# Shaping a nanobody interface against a DUF211 domain-containing protein

A protein surface that mixes nonpolar and charged side chains poses a double problem: a binder must shield the former from water without stranding the latter away from a polar partner. That problem was posed here by a DUF211 domain-containing protein from Thermofilaceae, and the binder was a nanobody. All structures and binding effects were computational predictions, with none measured experimentally.

Target sequence: MSARITRLLIDALKPRDVSVVEIARTLINLDSVARVEINVAEVDVKTETLKISLEGSHLDIREIEAALEKYATVIRSIDFVAAEK

Starting nanobody: EVKLVESGGGLVQPGGSLRLSCAASGSISSFKLIGWYRQTPGKQRDLVADIASNGGIKYGDSVKGRFTISRDNTKNTVYLQMNSLKPEDTAVYYCYGLDGDFIRYWGQGTQVTVSS

Backbone model:
Amino acid sequence: MSARITRLLIDALKPRDVSVVEIARTLINLDSVARVEINVAEVDVKTETLKISLEGSHLDIREIEAALEKYATVIRSIDFVAAEK
Amino acid sequence: EVKLVESGGGLVQPGGSLRLSCAASGSISSFKLIGWYRQTPGKQRDLVADIASNGGIKYGDSVKGRFTISRDNTKNTVYLQMNSLKPEDTAVYYCYGLDGDFIRYWGQGTQVTVSS
Repeated sequence: MSARITRLLIDALKPRDVSVVEIARTLINLDSVARVEINVAEVDVKTETLKISLEGSHLDIREIEAALEKYATVIRSIDFVAAEK
Repeated sequence: EVKLVESGGGLVQPGGSLRLSCAASGSISSFKLIGWYRQTPGKQRDLVADIASNGGIKYGDSVKGRFTISRDNTKNTVYLQMNSLKPEDTAVYYCYGLDGDFIRYWGQGTQVTVSS
């Protein structure tokens, strides 16, 4: 069995008028996601920087990215990845 | 393959201004981010400014209010207007892009020197 991605830390940039609560609801409803934590790290005129911590058994970065795109939220970097057998 | 080429660096007195340009040899429309980092010898590269595909702009704390990033989609070019320059702004400035597959692209760098 190939390695599975079980934890991710993502730096993302969301529009100011997008709800962080709704982003969290959308992410936790993904089948691969067991836990979501979002910290708002920086607030600017038009955008907010999010630190998104995700835990699961088979996280899929493409699925997570697609969910964020619904809210015009861009992944700026993947800052941490954990993989398990 | 996209190549990023910086220009506009040079020597300037404190309080002066410079405008950097970053020309891309290919389309940058699919990039998640495009912008600028800078590096002093012996340190890691630090974010100066970038523009995300959603139009969001982020500045490093030390340059907020003094630097302005912009882009011209018809020329595949990103600009950094640097005003009120300080000796601590002395660095090599790199154009930087992140594409849709999280592949990072770097320019060769252009030297900015602010003499005190």

Residues were numbered sequentially along each chain, not by an antibody scheme. In each trial, a script mutated the best design so far, the incumbent, and the variant was compared with it. The starting nanobody could not be placed reliably on the target.

## Trial 1: L33I+D50E

L33I+D50E ranked lower than the starting design. It moved a side-chain branch closer to the backbone in CDR1 and lengthened an acid in CDR2. Neither design had a dependable pose, so no contact could explain the decline.

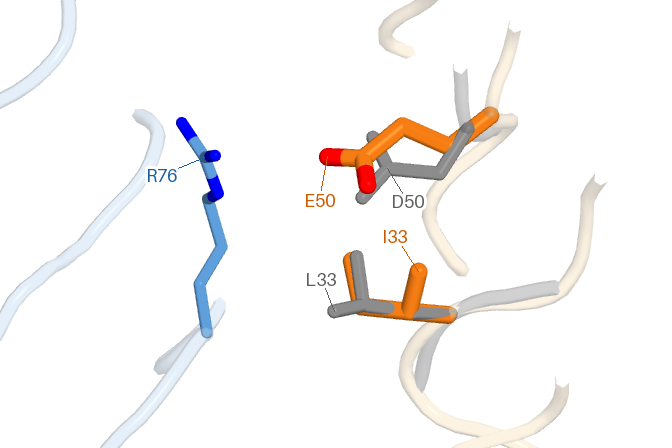
L33I+D50E is shown with target Arg76; in the close-ups, old side chains are gray, new ones orange and target residues blue. Each close-up shows one of several predicted models, with close polar atoms joined by dashes; a bond that most other predictions lack is treated as absent in the text.

## Trial 2: D50T+L98F+F102V+R104K

D50T+L98F+F102V+R104K was predicted to weaken binding. CDR2 lost a negative charge, while CDR3 gained one aromatic ring, lost another and exchanged arginine for lysine. The binding geometry remained uncertain.

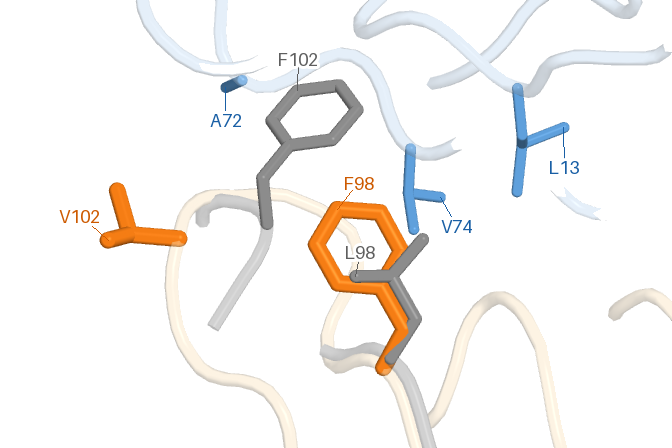
F102V and L98F appear with target Leu13, Ala72 and Val74, the old binder overlaid on the new pose.

## Trial 3: L33S+N54M+L98D+G100D

The L33S+N54M+L98D+G100D variant ranked below the incumbent. Leucines in CDR1 and CDR3 became polar, a CDR2 amide became a thioether, and CDR3 acquired two carboxylates. Such acids are costly to bury, but whether they were buried was unresolved.

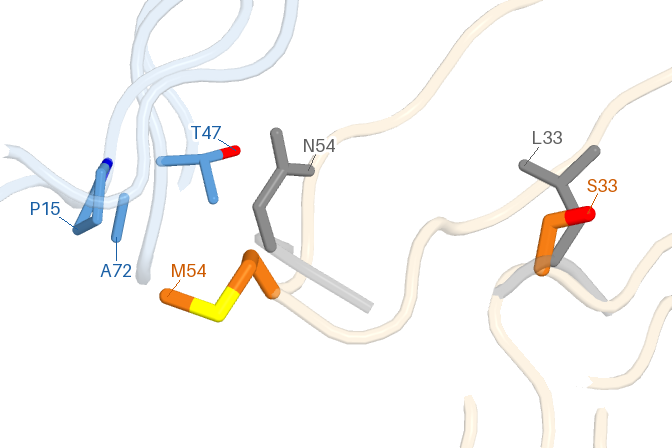
N54M and L33S are drawn with target Pro15, Thr47 and Ala72, the old binder superposed on the new pose.

## Trial 4: L33D+K58Q

Predicted binding weakened with L33D+K58Q. An acid replaced the CDR1 leucine and a neutral amide replaced a CDR2 lysine, making the nanobody more negative without giving it a credible orientation.

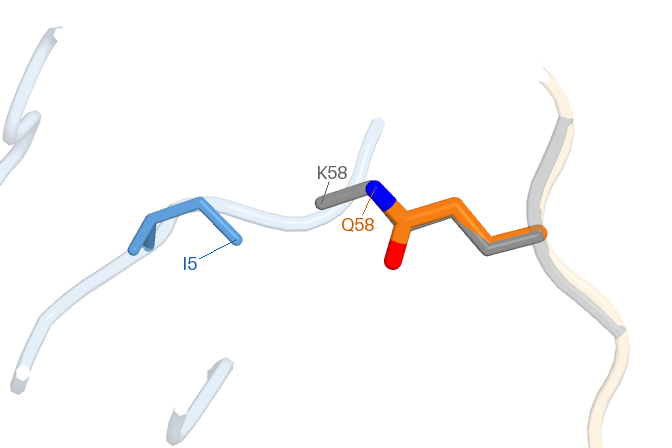
K58Q is shown with target Ile5, the old binder laid onto the new pose.

## Trial 5: K32E+A52I+K58S+F102L

K32E+A52I+K58S+F102L also ranked lower. It reversed a CDR1 charge, added bulk and removed a lysine in CDR2, and took a ring from CDR3. The pose was too doubtful to separate these effects.

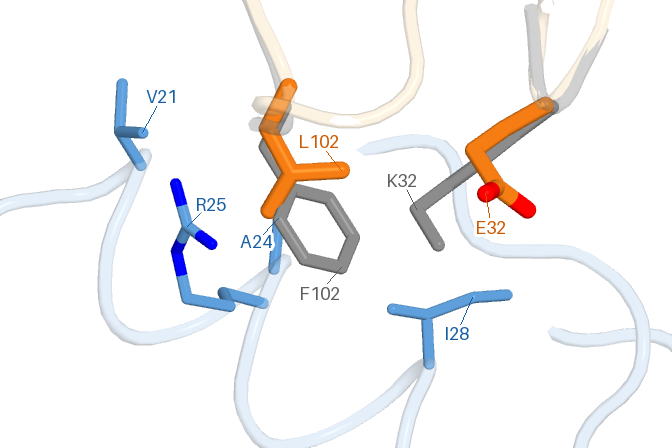
F102L and K32E appear with target Val21, Ala24, Arg25 and Ile28, the old binder overlaid on the new pose.

## Trial 6: N54L+G56M+I57L+F102D

With N54L+G56M+I57L+F102D, binding was predicted to weaken. CDR2 became more hydrophobic while the CDR3 phenylalanine gave way to an acid, and no trustworthy interface emerged.

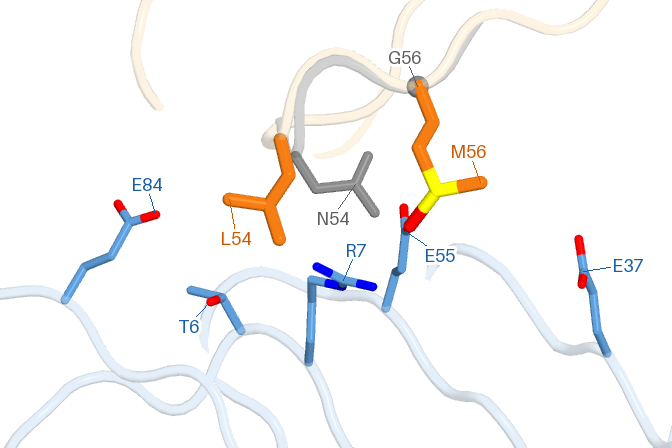
N54L and G56M are drawn with target Thr6, Arg7, Glu37, Glu55 and Glu84, the old binder superposed on the new pose.

## Trial 7: K32R+G56P

K32R+G56P fell below the incumbent in rank. Arginine preserved the positive charge in CDR1, whereas proline restricted the CDR2 backbone where glycine had left it free. The placement was again too uncertain to supply a cause.

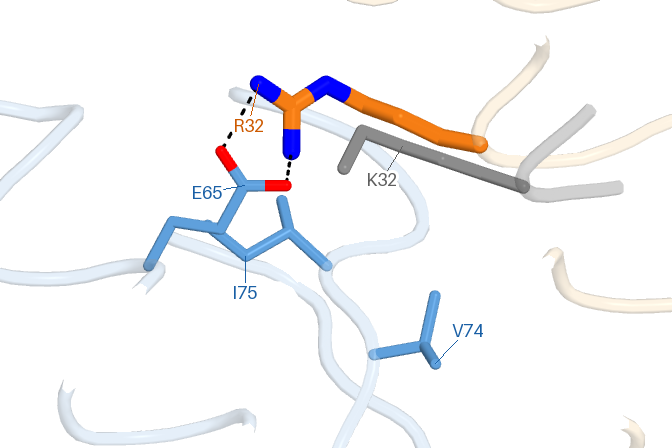
K32R is shown with target Glu65, Val74 and Ile75.

## Trial 8: N54P+Y59R

The CDR2 pair N54P+Y59R was predicted to weaken binding. Proline removed both a side-chain amide and a backbone hydrogen-bond donor, and arginine put a charge in place of an aromatic ring. No reliable contacts could be assigned to either.

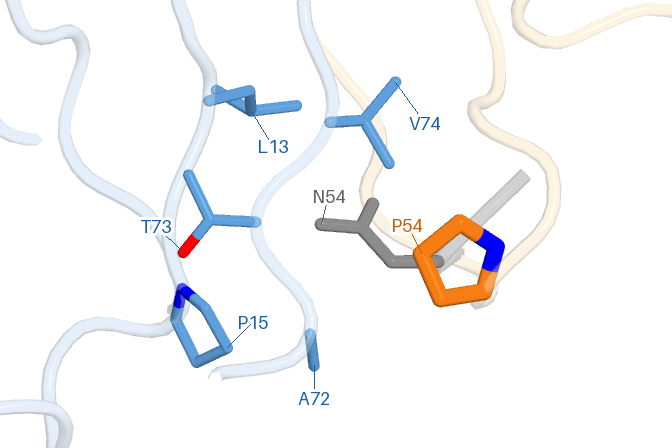
N54P appears with target Leu13, Pro15, Ala72, Thr73 and Val74.

## Trial 9: A52Y+K58P

A52Y+K58P ranked lower, leaving the starting design as the incumbent. Within CDR2, a methyl group grew into a large phenolic side chain and a flexible lysine became a rigid proline. The complex remained poorly defined.

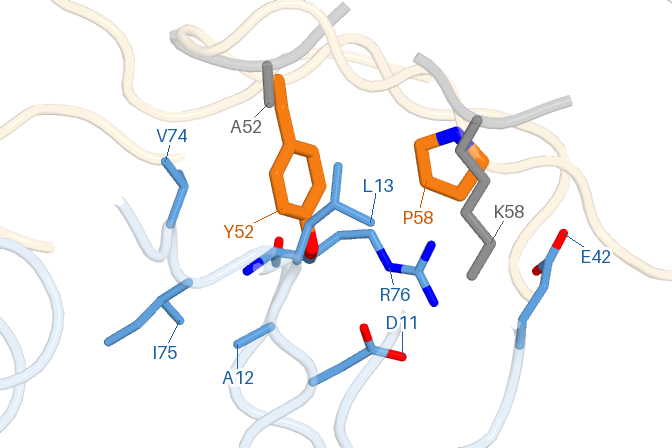
A52Y+K58P is drawn with target residues including Leu13, Glu42, Val74 and Arg76.

## Trial 10: G56L+R104K

G56L+R104K was predicted to strengthen binding greatly, and both mutations were carried forward. The nanobody now adopted a well-defined pose in which Leu56, in CDR2, rested against target strand residues Leu13, Lys14 and Pro15. Leucine could cover their hydrocarbon surfaces as glycine could not. Binder Lys104, in CDR3, made no persistent target contact.

The contacts suggested a role for the leucine, although neither mutation was tested alone. Hydrophobicity at this position was no guarantee, since methionine had been part of a lower-ranked combination in trial 6.

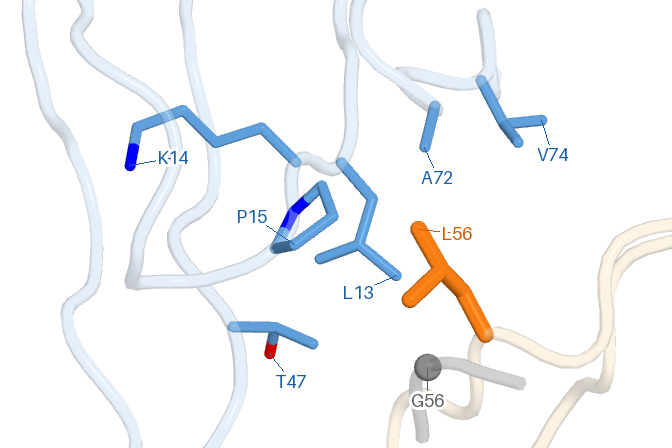
G56L is shown with target Leu13, Lys14, Pro15, Thr47, Ala72 and Val74.

## Trial 11: K32G+L33F+I57V+G100D

K32G+L33F+I57V+G100D ranked far lower than the new incumbent, and the pose became unreliable. Binder Lys32 had formed a salt bridge with Glu65 on a target helix, which glycine could not maintain. Binder Gly100 had made a backbone hydrogen bond to target Arg62, and aspartate may have disturbed that loop. The nanobody's Leu33 had leaned on target Arg76, while its Ile57 had only grazed target Leu13 and Thr47. Losing the salt bridge was a plausible cause, but was not isolated.

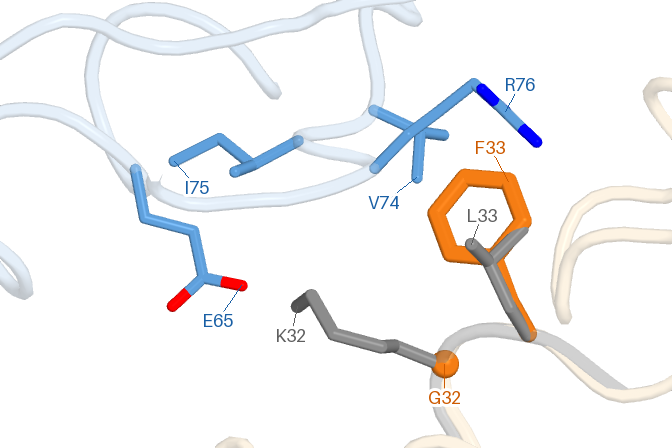
L33F and K32G appear with target Glu65, Val74, Ile75 and Arg76, the variant overlaid on the earlier design's pose.

## Trial 12: L33F+I34T+D50E+F102Y

L33F+I34T+D50E+F102Y ranked higher and became the incumbent. Where binder Leu33 had touched only target Arg76, the broader Phe33 also reached target Leu13 and Val74. Binder Glu50 preserved the salt bridge that aspartate had made to target Arg76, and binder position 34 lacked steady contact before and after.

In CDR3, Phe102 had lain against target Ile61, Ile75 and Ile78. Tyrosine kept the latter two contacts and added a hydrogen bond to target Glu65, apparently suiting the border between nonpolar and charged surface. Elsewhere, binder Leu98 gained packing against target Arg76, binder Lys58 traded its hydrogen bond with target Thr49 for packing, and binder Asp61 no longer lay near the like-charged target Glu42. No single mutation could be credited, and both L33F and D50E had appeared in lower-ranked combinations.

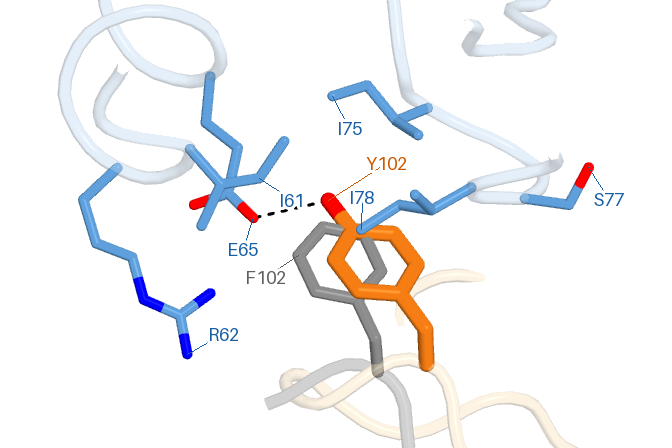
F102Y is drawn with target Ile61, Arg62, Glu65, Ile75, Ser77 and Ile78.

## Trial 13: E50S+A52F

Predicted binding weakened sharply with E50S+A52F, and the nanobody lost its defined placement. Serine could not replace the salt bridge from binder Glu50 to target Arg76. Binder Ala52 had sat directly against target Val74, where phenylalanine may have been too bulky. Either change, or both, could have been responsible.

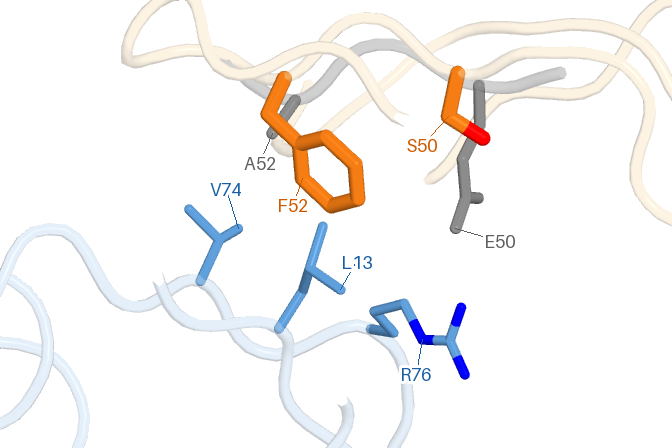
E50S+A52F is shown with target Leu13, Val74 and Arg76.

## Trial 14: Y96R+G100P

The CDR3 pair Y96R+G100P was predicted to strengthen binding and was retained. Neither tyrosine nor arginine at binder position 96 touched the target consistently. Binder Pro100 kept glycine's backbone hydrogen bond to target Arg62, presumably through its carbonyl, since proline has no amide hydrogen. Binder Lys32 also gained packing against target Ile75. Proline may have steadied the loop, but these modest contact changes did not clearly explain the gain or assign it to either mutation.

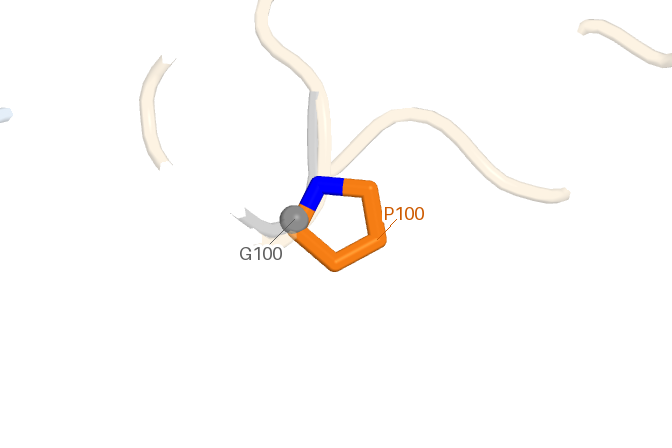
G100P is shown with no target residue close enough to be drawn.

## Trial 15: N54D+L56P+I57L+L98M

N54D+L56P+I57L+L98M ranked far below the incumbent and had no dependable pose. Proline replaced the binder leucine that had covered target Leu13, Lys14 and Pro15, and may have distorted CDR2. Binder Asn54 had hydrogen-bonded to the backbone of target Ala72, and aspartate lacked its side-chain donor. The other mutations were more conservative, affecting the glancing contact of binder Ile57 with target Leu13 and Thr47 and the packing of binder Leu98 against target Arg76. Their individual costs remained unknown.

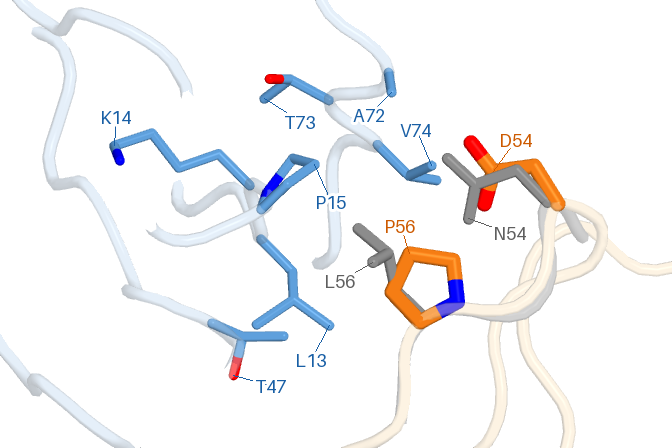
L56P and N54D appear with target residues including Leu13, Lys14, Pro15 and Ala72, the variant superposed on the earlier design's pose.

## Trial 16: A52W+I57Q

A52W+I57Q was predicted to weaken binding greatly. Binder Trp52 reached target Leu13 and Arg76 as well as Val74, which alanine had already touched, while binder Gln57 brushed target Leu13 and Thr47 as isoleucine had. However, binder Phe33 lost contact with target Leu13 and Val74, and binder Lys32 with target Ile75, although binder Tyr102 gained packing against target Glu65. Tryptophan seemed to compete with the CDR1 phenylalanine for the same surface. A size limit would fit all the larger residues tried at position 52, though none was tested alone.

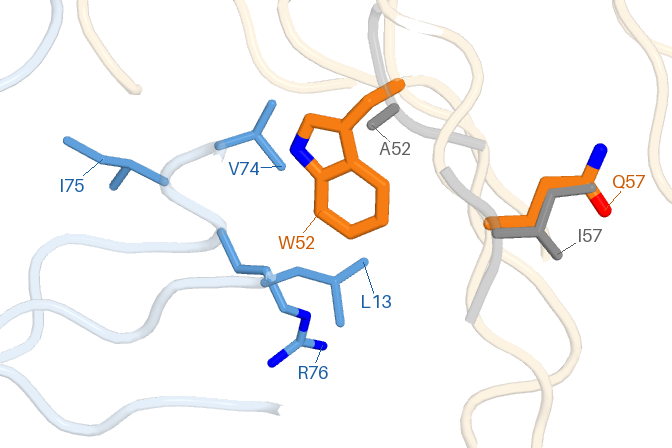
A52W+I57Q is drawn with target Leu13, Val74, Ile75 and Arg76.

## The final design: L33F+I34T+D50E+G56L+Y96R+G100P+F102Y+R104K

The best design came from trial 14 and included the mutations retained in trials 10 and 12. It ranked far higher than the start, and its interface was predicted with confidence.

Final nanobody: EVKLVESGGGLVQPGGSLRLSCAASGSISSFKFTGWYRQTPGKQRDLVAEIASNGLIKYGDSVKGRFTISRDNTKNTVYLQMNSLKPEDTAVYYCRGLDPDYIKYWGQGTQVTVSS

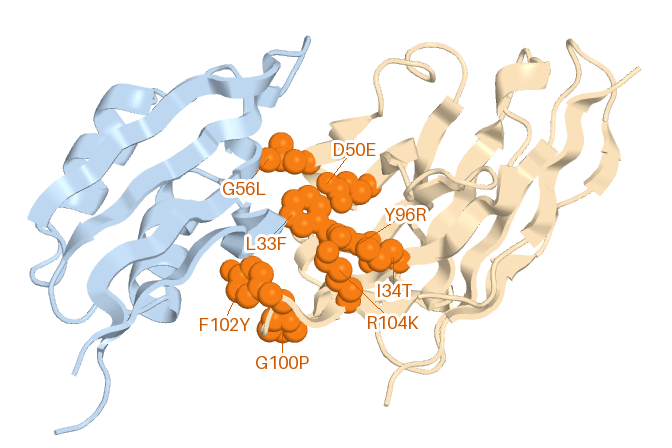
The whole final complex is shown with the target pale blue, the binder pale orange and side chains that differ from the start as orange spheres.

The predictions favored a nonpolar centre over the target's strands: leucine at binder position 56 against target Leu13 through Pro15, phenylalanine at 33 across target Leu13, Val74 and Arg76, a small alanine at 52 against target Val74, and leucine at 98 along target Arg76. At binder position 102 they favored tyrosine, which covered target Ile75 and Ile78 while hydrogen-bonding to target Glu65.

Around this centre, the favored design matched charges. Binder Lys32, Lys58 and framework Lys64 paired with target Glu65, Glu42 and Asp44, respectively, while binder Glu50 and Asp101 met target Arg76 and Arg62. Binder Asn54 and the backbone of binder Pro100 added hydrogen bonds. Framework Asp61 again lay near target Glu42, a possible repulsion that no trial tested directly.

The predictions disfavored combinations that enlarged binder position 52, put proline at 54, 56 or 58, made 33 polar, or removed the charges at 32, 50 or 58.